# Single and combined edits to a minibinder against a copper chaperone

The target was a copper chaperone from Streptomycetaceae.

Target sequence: MDEIRYTVQGGDRAGGAGGIRRSLARVDGVHEVTVDPGARTVTVRGSDVEGQQIRAALAEAGYAVVDAAPC

Starting binder sequence: QSALLRLAERAINNAKSIDDIQNAEAVIIIALNNWKEKSGSKKKYKKARKIAIKLAKILEKAIKKGKSIKELRKILKKYLRKIDKILSSN

Computed backbone of the complex, before any changes:
């Protein structure tokens, strides 16, 4: 079980925290998603989660990843 | 897990915005993912996953049509009950 914090940057059309959680919850291996809007971070806990799939899901929600770090 | 399904029901009942509705859907999906990891029943998981996929499609359409939050909560409750029934069956 891994936990990775993504620092994100959203544009004008970026979705809210619930939309982020919904998009990331569908990625294989994701077990928990925590969004901190104030810190502009999304923390993903899961098993064998592909980072490229997380980036793609965040892009669909209107967010670019500017940093990723293990917790 | 039944604790996660109860959390999903609370999220649905308290939803007041589209963002809350999308969060409630996420809670259902997360509960199912966690149930898969705890359970050895692939048959039940596959059945519940089909329901979750249908929920995602129906909910997306309803949001695009401008359905009220009350209507969206009803959709979520209906599909949560279906998933719960599948996971709780013998």
């Amino acid at each position: 079980m891994d936990e990775i914090r993504y620092t994100v940057q959203g544009g004008d059309r970026a979705g809210g925290a619930g939309g982020i959680r919904r998009s990331l919850a569908r990625v294989d291996g994701v077990h928990e998603v925590t969004v901190d809007p104030g810190a502009r971070t999304v923390t993903v806990r899961g098993s064998d989660v592909e980072g490229q799939q997380i980036r793609a899901a965040l892009a669909e929600a209107g967010y670019a990843v500017v940093d990723a770090a293990p917790c | 897990q039944s604790a996660l399904l109860r959390l999903a029901e609370r999220a649905i009942n308290n939803a007041k915005s589209i963002d809350d509705i999308q969060n409630a859907e996420a809670v259902i999906i997360i509960a199912l993912n966690n149930w898969k990891e705890k359970s050895g029943s692939k048959k039940k998981y596959k059945k519940a996953r089909k329901i979750a996929i249908k929920l995602a499609k129906i909910l997306e359409k309803a949001i695009k049509k401008g359905k009220s939050i009350k209507e969206l909560r009803k959709i979520l409750k209906k599909y949560l009950r279906k998933i719960d029934k599948i996971l709780s069956s013998n």

All structures and binding effects were predicted computationally, and none was measured.

## 1. Variant D19S, A26D, E37S

The starting design was the first template, the best design so far. Its Asp19 hydrogen-bonded to the target backbone from Ala17 to Gly19, Ala26 lay against target Arg21 and Arg22, and Glu37 against target His31. With the three edits, affinity was predicted to fall sharply. No reliable complex emerged. Shortening Asp19 or burying a charge at position 26 could have been responsible, but the edits were not separable.

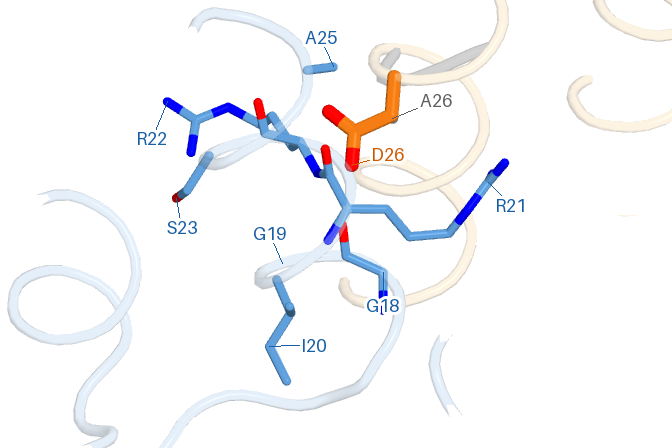
A26D overlaid on the template pose near target Arg21, Arg22 and Ala25, with the old side chain gray, the new one orange and target residues blue. Only one of the repeated predictions is pictured each time, with dashes for its possible hydrogen bonds; the text goes by what most predictions agree on, which may be fewer bonds.

## 2. Variant A56I

Binder Ala56, in helix 3, had no persistent target contact. The A56I binder was expected to bind less avidly than the template. Its placement was uncertain, leaving no contacts to explain the loss.

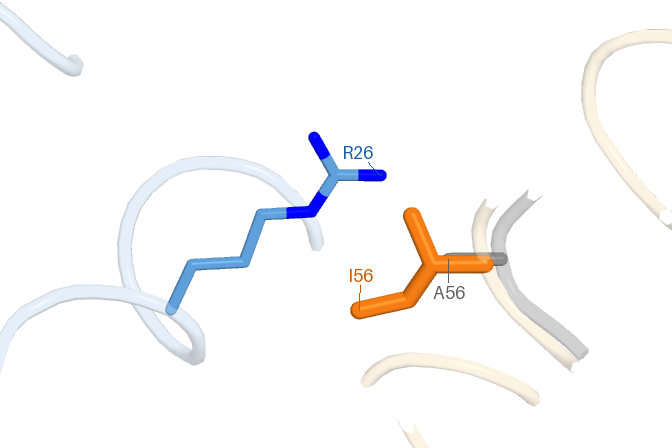
A56I beside target Arg26.

## 3. Variant L59F

Binder Leu59, also in helix 3, likewise lacked a stable target contact. With L59F, computed binding came out weaker than for the template. No dependable binding mode was found, and the cause remained unclear.

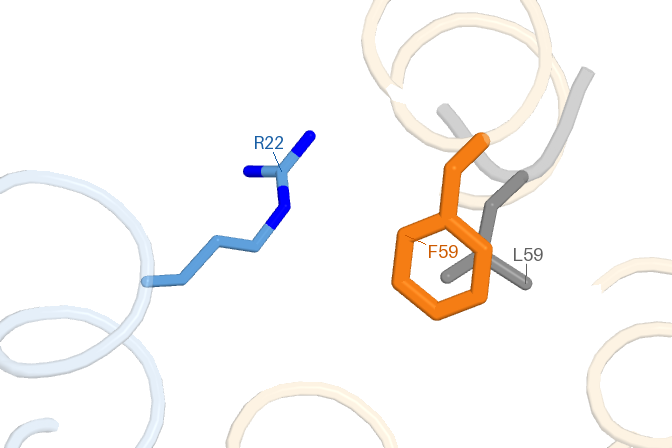
L59F beside target Arg22.

## 4. Variant D19M, A26W

Binder Asp19 bonded to the target's glycine-rich backbone, and Ala26 rested on target Arg21 and Arg22. Of the template and this variant, the template was by far the better predicted binder. The variant could not be placed reliably. Methionine cannot reproduce aspartate's hydrogen bonds, and tryptophan may have been too large, so either could have contributed.

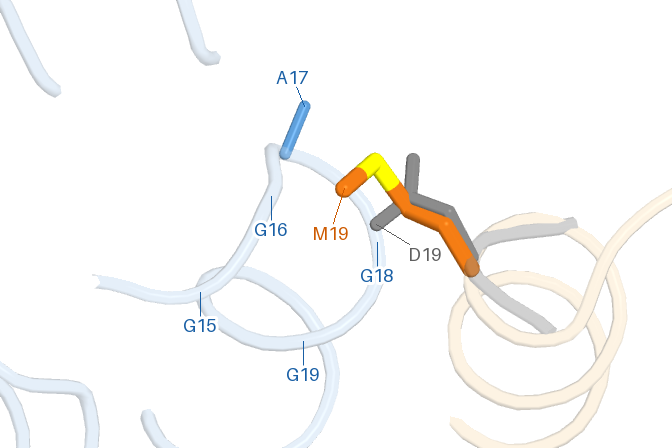
D19M overlaid on the template pose near target Gly15 to Gly19.

## 5. Variant A26V

Binder Ala26, in helix 2, met target Arg21 and Arg22 with only a methyl group. The binder carrying A26V greatly underperformed the template in predicted binding. No credible complex was obtained. Since the aspartate and tryptophan variants had fared similarly, the helices probably approached too closely here for a larger side chain.

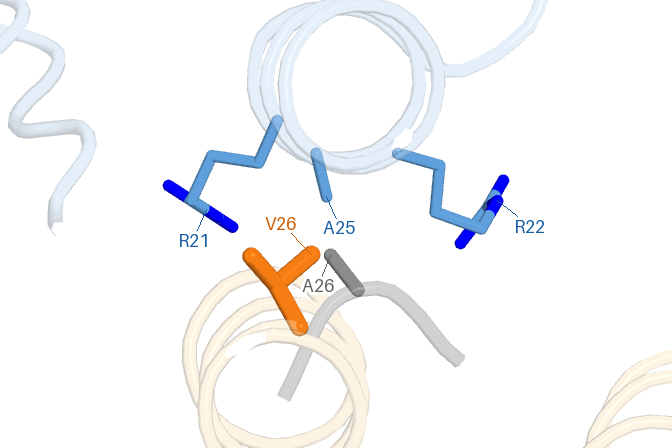
A26V among target Arg21, Arg22 and Ala25.

## 6. Variant Q22M, I30V

Binder Gln22 lay against target Gly18, Gly19 and Arg22, while Ile30 touched target Ala25. Relative to the template, these edits made a much poorer binder in the model. The pose was unresolved. Losing a polar group beside arginine and trimming a hydrophobic contact were both plausible causes.

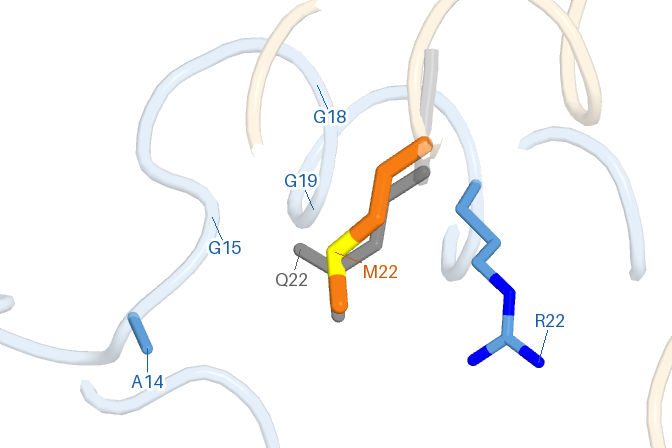
Q22M near target Gly18, Gly19 and Arg22.

## 7. Variant N23S, N34R, E60S

Binder Asn23 hydrogen-bonded to target Arg21 and Asn34 to the backbone of target His31, whereas Glu60 made no lasting contact. With these edits, affinity was predicted to increase, and the variant became the template.

Ser23 and Arg34 preserved both bonds, Arg34 also leaned on His31, and Ser60 grazed target Arg22. Binder Ile30 reached His31 too, while the hydrogen bond to the target Gly19 backbone passed from binder Asp19 to Gln22. Added packing around His31 may have helped, although no single edit could be credited.

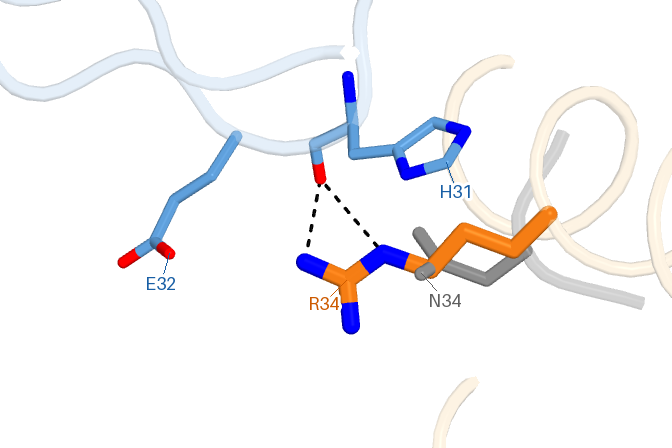
N34R beside target His31 and Glu32.

## 8. Variant I29V

Binder Ile29, in helix 2, rested on target Ala25. The I29V binder was expected to bind far more avidly than the template, and replaced it.

Val29 kept the Ala25 contact, while binder Ser60 and the backbone of Ala56 gained hydrogen bonds to target Arg22. Removing one methyl group may have let the binder settle closer, bringing helix 3 within reach of that arginine.

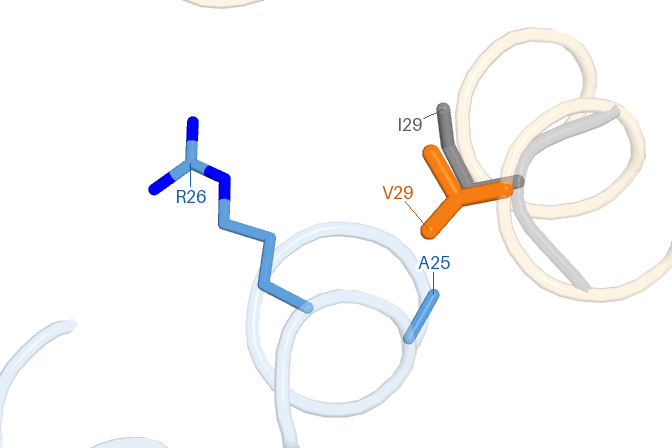
I29V beside target Ala25 and Arg26.

## 9. Variant D19Q, E25W, E37M

Binder Asp19 bonded to the backbone of target Ala17 and Gly18, Glu25 formed a salt bridge with target Arg22, and Glu37 hydrogen-bonded to target His31. With the three edits, modelled binding came out much weaker than for the template. No trustworthy pose remained. Removing three carboxylates together probably suited this arginine-rich surface poorly.

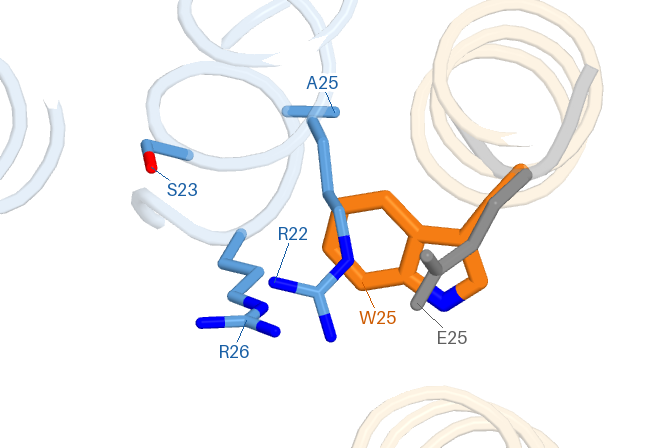
E25W overlaid on the template pose near target Arg22, Ala25 and Arg26.

## 10. Variant I30M

Binder Ile30 touched target Ala25 and His31. Between the template and the I30M variant, neither was clearly the better predicted binder, so the template was kept.

Met30 reached further, covering target Ala25 and Val30 through Val33 at the strand edge. However, binder Glu37 stopped packing against His31, and the Ala56 backbone lost its bond to target Arg22. These losses may have offset the wider contact.

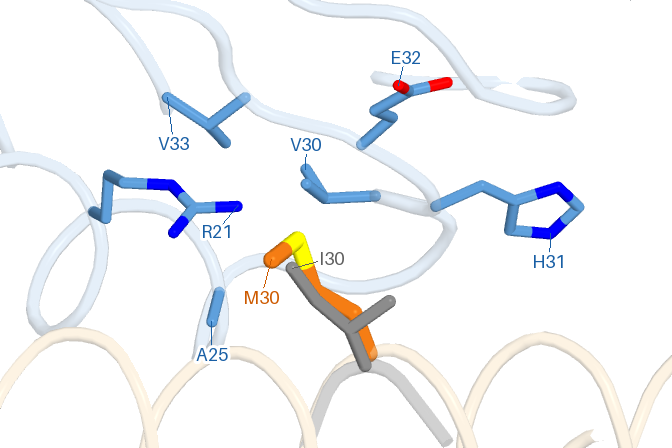
I30M near target Ala25 and Val30 to Val33.

## 11. Variant E25Q

Binder Glu25 lay along target Arg22 and paired with its charge. The binder carrying E25Q fell far short of the template in predicted binding. It had no reliable pose. Because glutamine retains glutamate's size and hydrogen-bonding ability, the negative charge was probably what mattered.

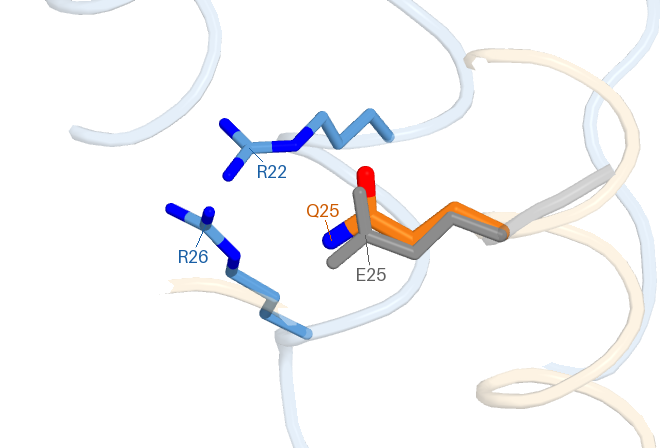
E25Q overlaid on the template pose near target Arg22 and Arg26.

## 12. Variant Q22E, L59F

Binder Gln22 touched target Gly18 and Arg22 and bonded to the Gly19 backbone, while Leu59 had no regular target contact. Relative to the template, the pair gave a roughly equivalent binder in the model and was not adopted.

Glu22 kept the packing but lost the hydrogen bond and formed no salt bridge. Binder Phe59 and Ala26 gained contact with target Arg22, perhaps compensating.

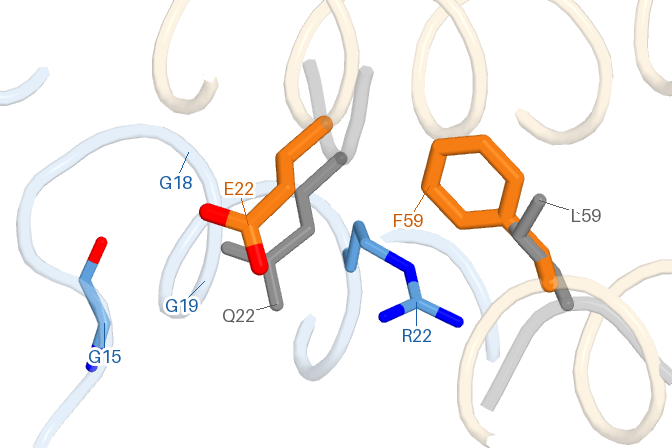
Q22E and L59F with target Gly18, Gly19 and Arg22.

## 13. Variant Q22E, I30M

Binder Gln22 contacted target Gly18, Gly19 and Arg22, and Ile30 contacted target Ala25 and His31. With both edits, affinity was predicted to rise, and this variant became the template.

Glu22 now retained the Gly19 backbone bond and added a salt bridge to Arg22. Met30 again spread across the target strand, this time without the accompanying losses. Neither edit had brought a gain in its earlier setting, suggesting that the charge pair and broader packing worked together.

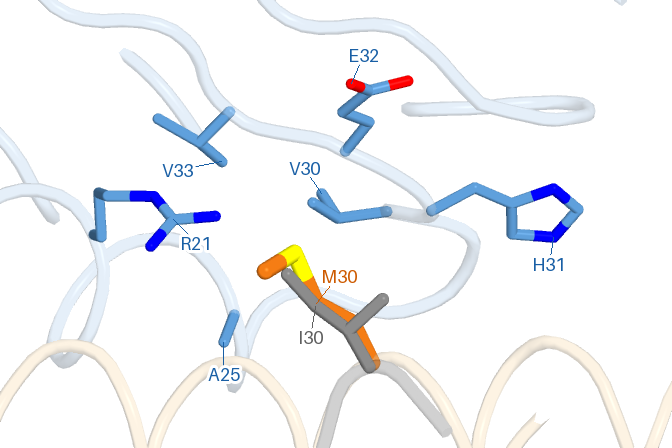
I30M with target Ala25 and Val30 to Val33.

## 14. Variant E37D, A56I, K77M

Binder Glu37 rested on target His31, the Ala56 backbone bonded to target Arg22, and Lys77 in helix 4 had no consistent target contact. The edited binder was expected to bind less avidly than the template.

Asp37 still touched His31 and added a hydrogen bond, Ile56 kept its backbone bond and reached target Arg26, and Met77 stayed out of the interface. These contacts did not explain the decline.

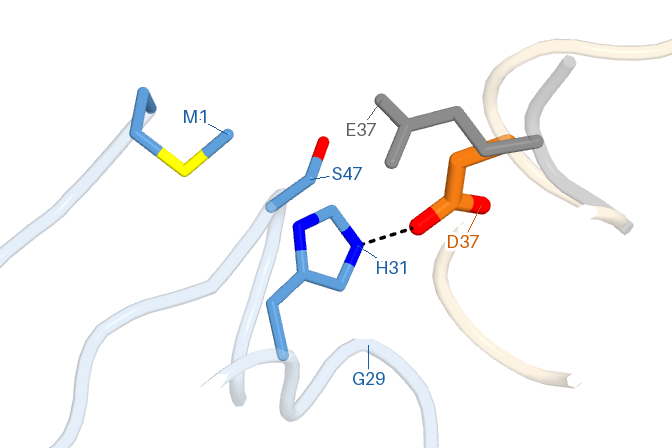
E37D near target Gly29, His31 and Ser47.

## 15. Variant A56L

Binder Ala56 engaged target Arg22 through its backbone alone. With A56L, computed binding came out weaker than for the template. Leu56 preserved that bond and gained no contact. Its bulk may have been awkward beside the target arginines, although the contacts gave no direct evidence of this.

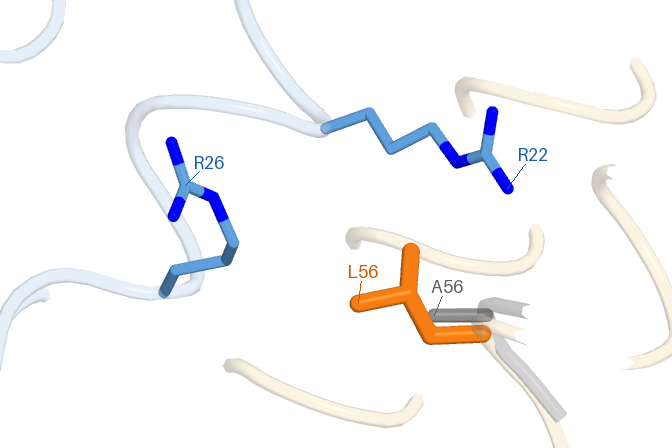
A56L beside target Arg22 and Arg26.

## 16. Variant S23N, M30I, S60D

Binder Ser23 and Ser60 hydrogen-bonded to target Arg21 and Arg22, respectively, and Met30 spanned target Ala25 and Val30 through Val33. Of the template and this variant, the template was the better predicted binder.

Asn23 kept the Arg21 bond, and Asp60 formed a salt bridge with Arg22. Ile30, however, reached only Ala25 and His31. Reduced strand coverage may have outweighed the new charge pair and other small packing gains, but the edits were confounded.

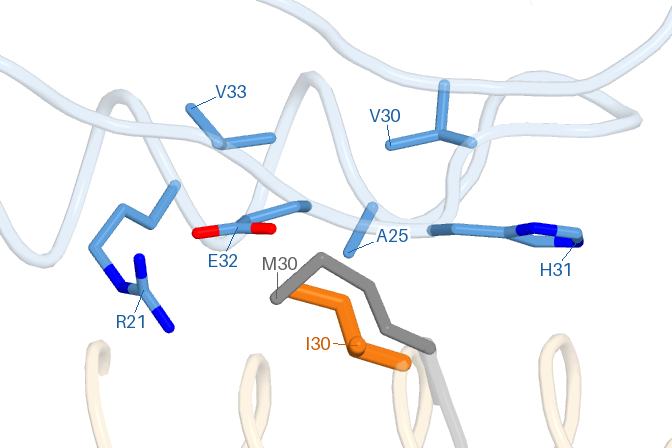
M30I near target Ala25 and Val30 to Val33.

## 17. Variant D19Q, S23H, M30Q

Binder Asp19 bonded to the backbone of target Ala17 and Gly18, Ser23 bonded to target Arg21, and Met30 covered the target strand edge. The binder carrying these edits greatly underperformed the template in predicted binding. It could not be positioned with confidence. Two short polar residues had been enlarged and a hydrophobic one made polar, any of which might have disrupted the fit.

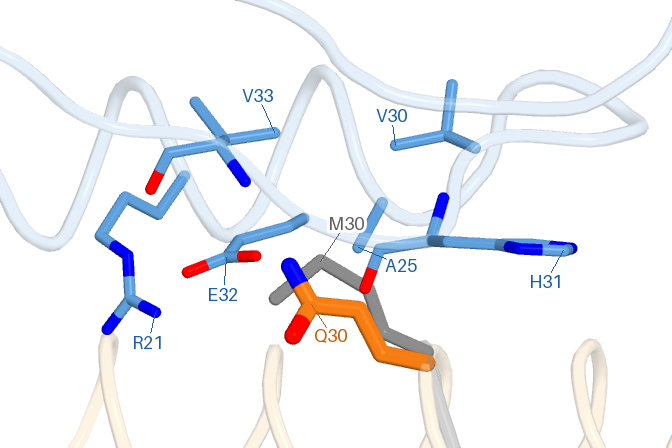
M30Q overlaid on the template pose near target Ala25 and Val30 to Val33.

## 18. Variant A56I

In the current template, unlike the starting design, binder Ala56 made a backbone bond to target Arg22. Relative to this template, A56I made a poorer binder in the model.

Ile56 kept the bond and touched target Arg26, and binder Arg34 no longer lay near the like-charged target Arg45. Neither change explained the loss. Every larger residue tried here had accompanied weaker predicted binding, suggesting a preference for alanine's small size.

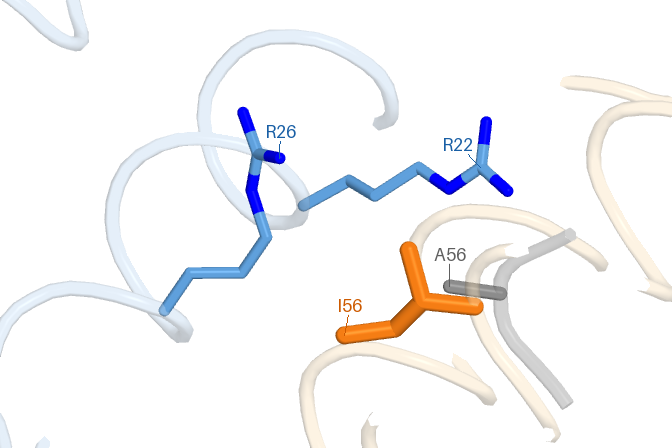
A56I with target Arg22 and Arg26.

## Final design and target preferences

The best design was variant 13, which carried Q22E, N23S, I29V, I30M, N34R and E60S. It was predicted to bind far better than the starting design, with a confidently modelled interface.

Final binder sequence: QSALLRLAERAINNAKSIDDIESAEAVIVMALNRWKEKSGSKKKYKKARKIAIKLAKILSKAIKKGKSIKELRKILKKYLRKIDKILSSN

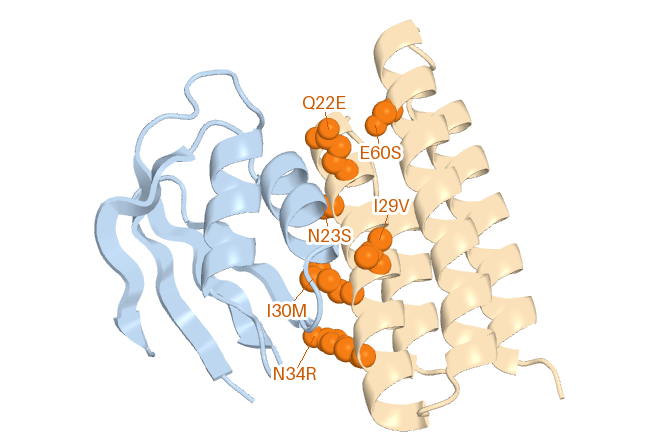
The final complex, with the target pale blue, the binder pale orange and side chains differing from the start as orange spheres.

The predictions favored a binder whose helix 2 presented acidic side chains to the target's arginines. Glu25 paired with target Arg22 and Arg26, and Glu22 with Arg22. Short polar residues supplied hydrogen bonds: Asp19 to the target backbone at Ala17 and Gly18, Ser23 to Arg21, and Asn33 to the backbone of Ala25 and Val30. From helix 3, Ser60 and the Ala56 backbone held target Arg22, and Arg49 paired with target Asp28.

Against the target helix, the models preferred small nonpolar residues, namely Ala26 and Val29. The target strand accommodated longer ones, with Met30 favored in combination with Glu22, Arg34 contacting target His31 and Glu32, and Glu37 resting on His31.

The predictions argued against enlarging binder Ala26 or Ala56 and against neutralizing Glu25. Replacing Asp19 also appeared risky, although it was only tested alongside other edits.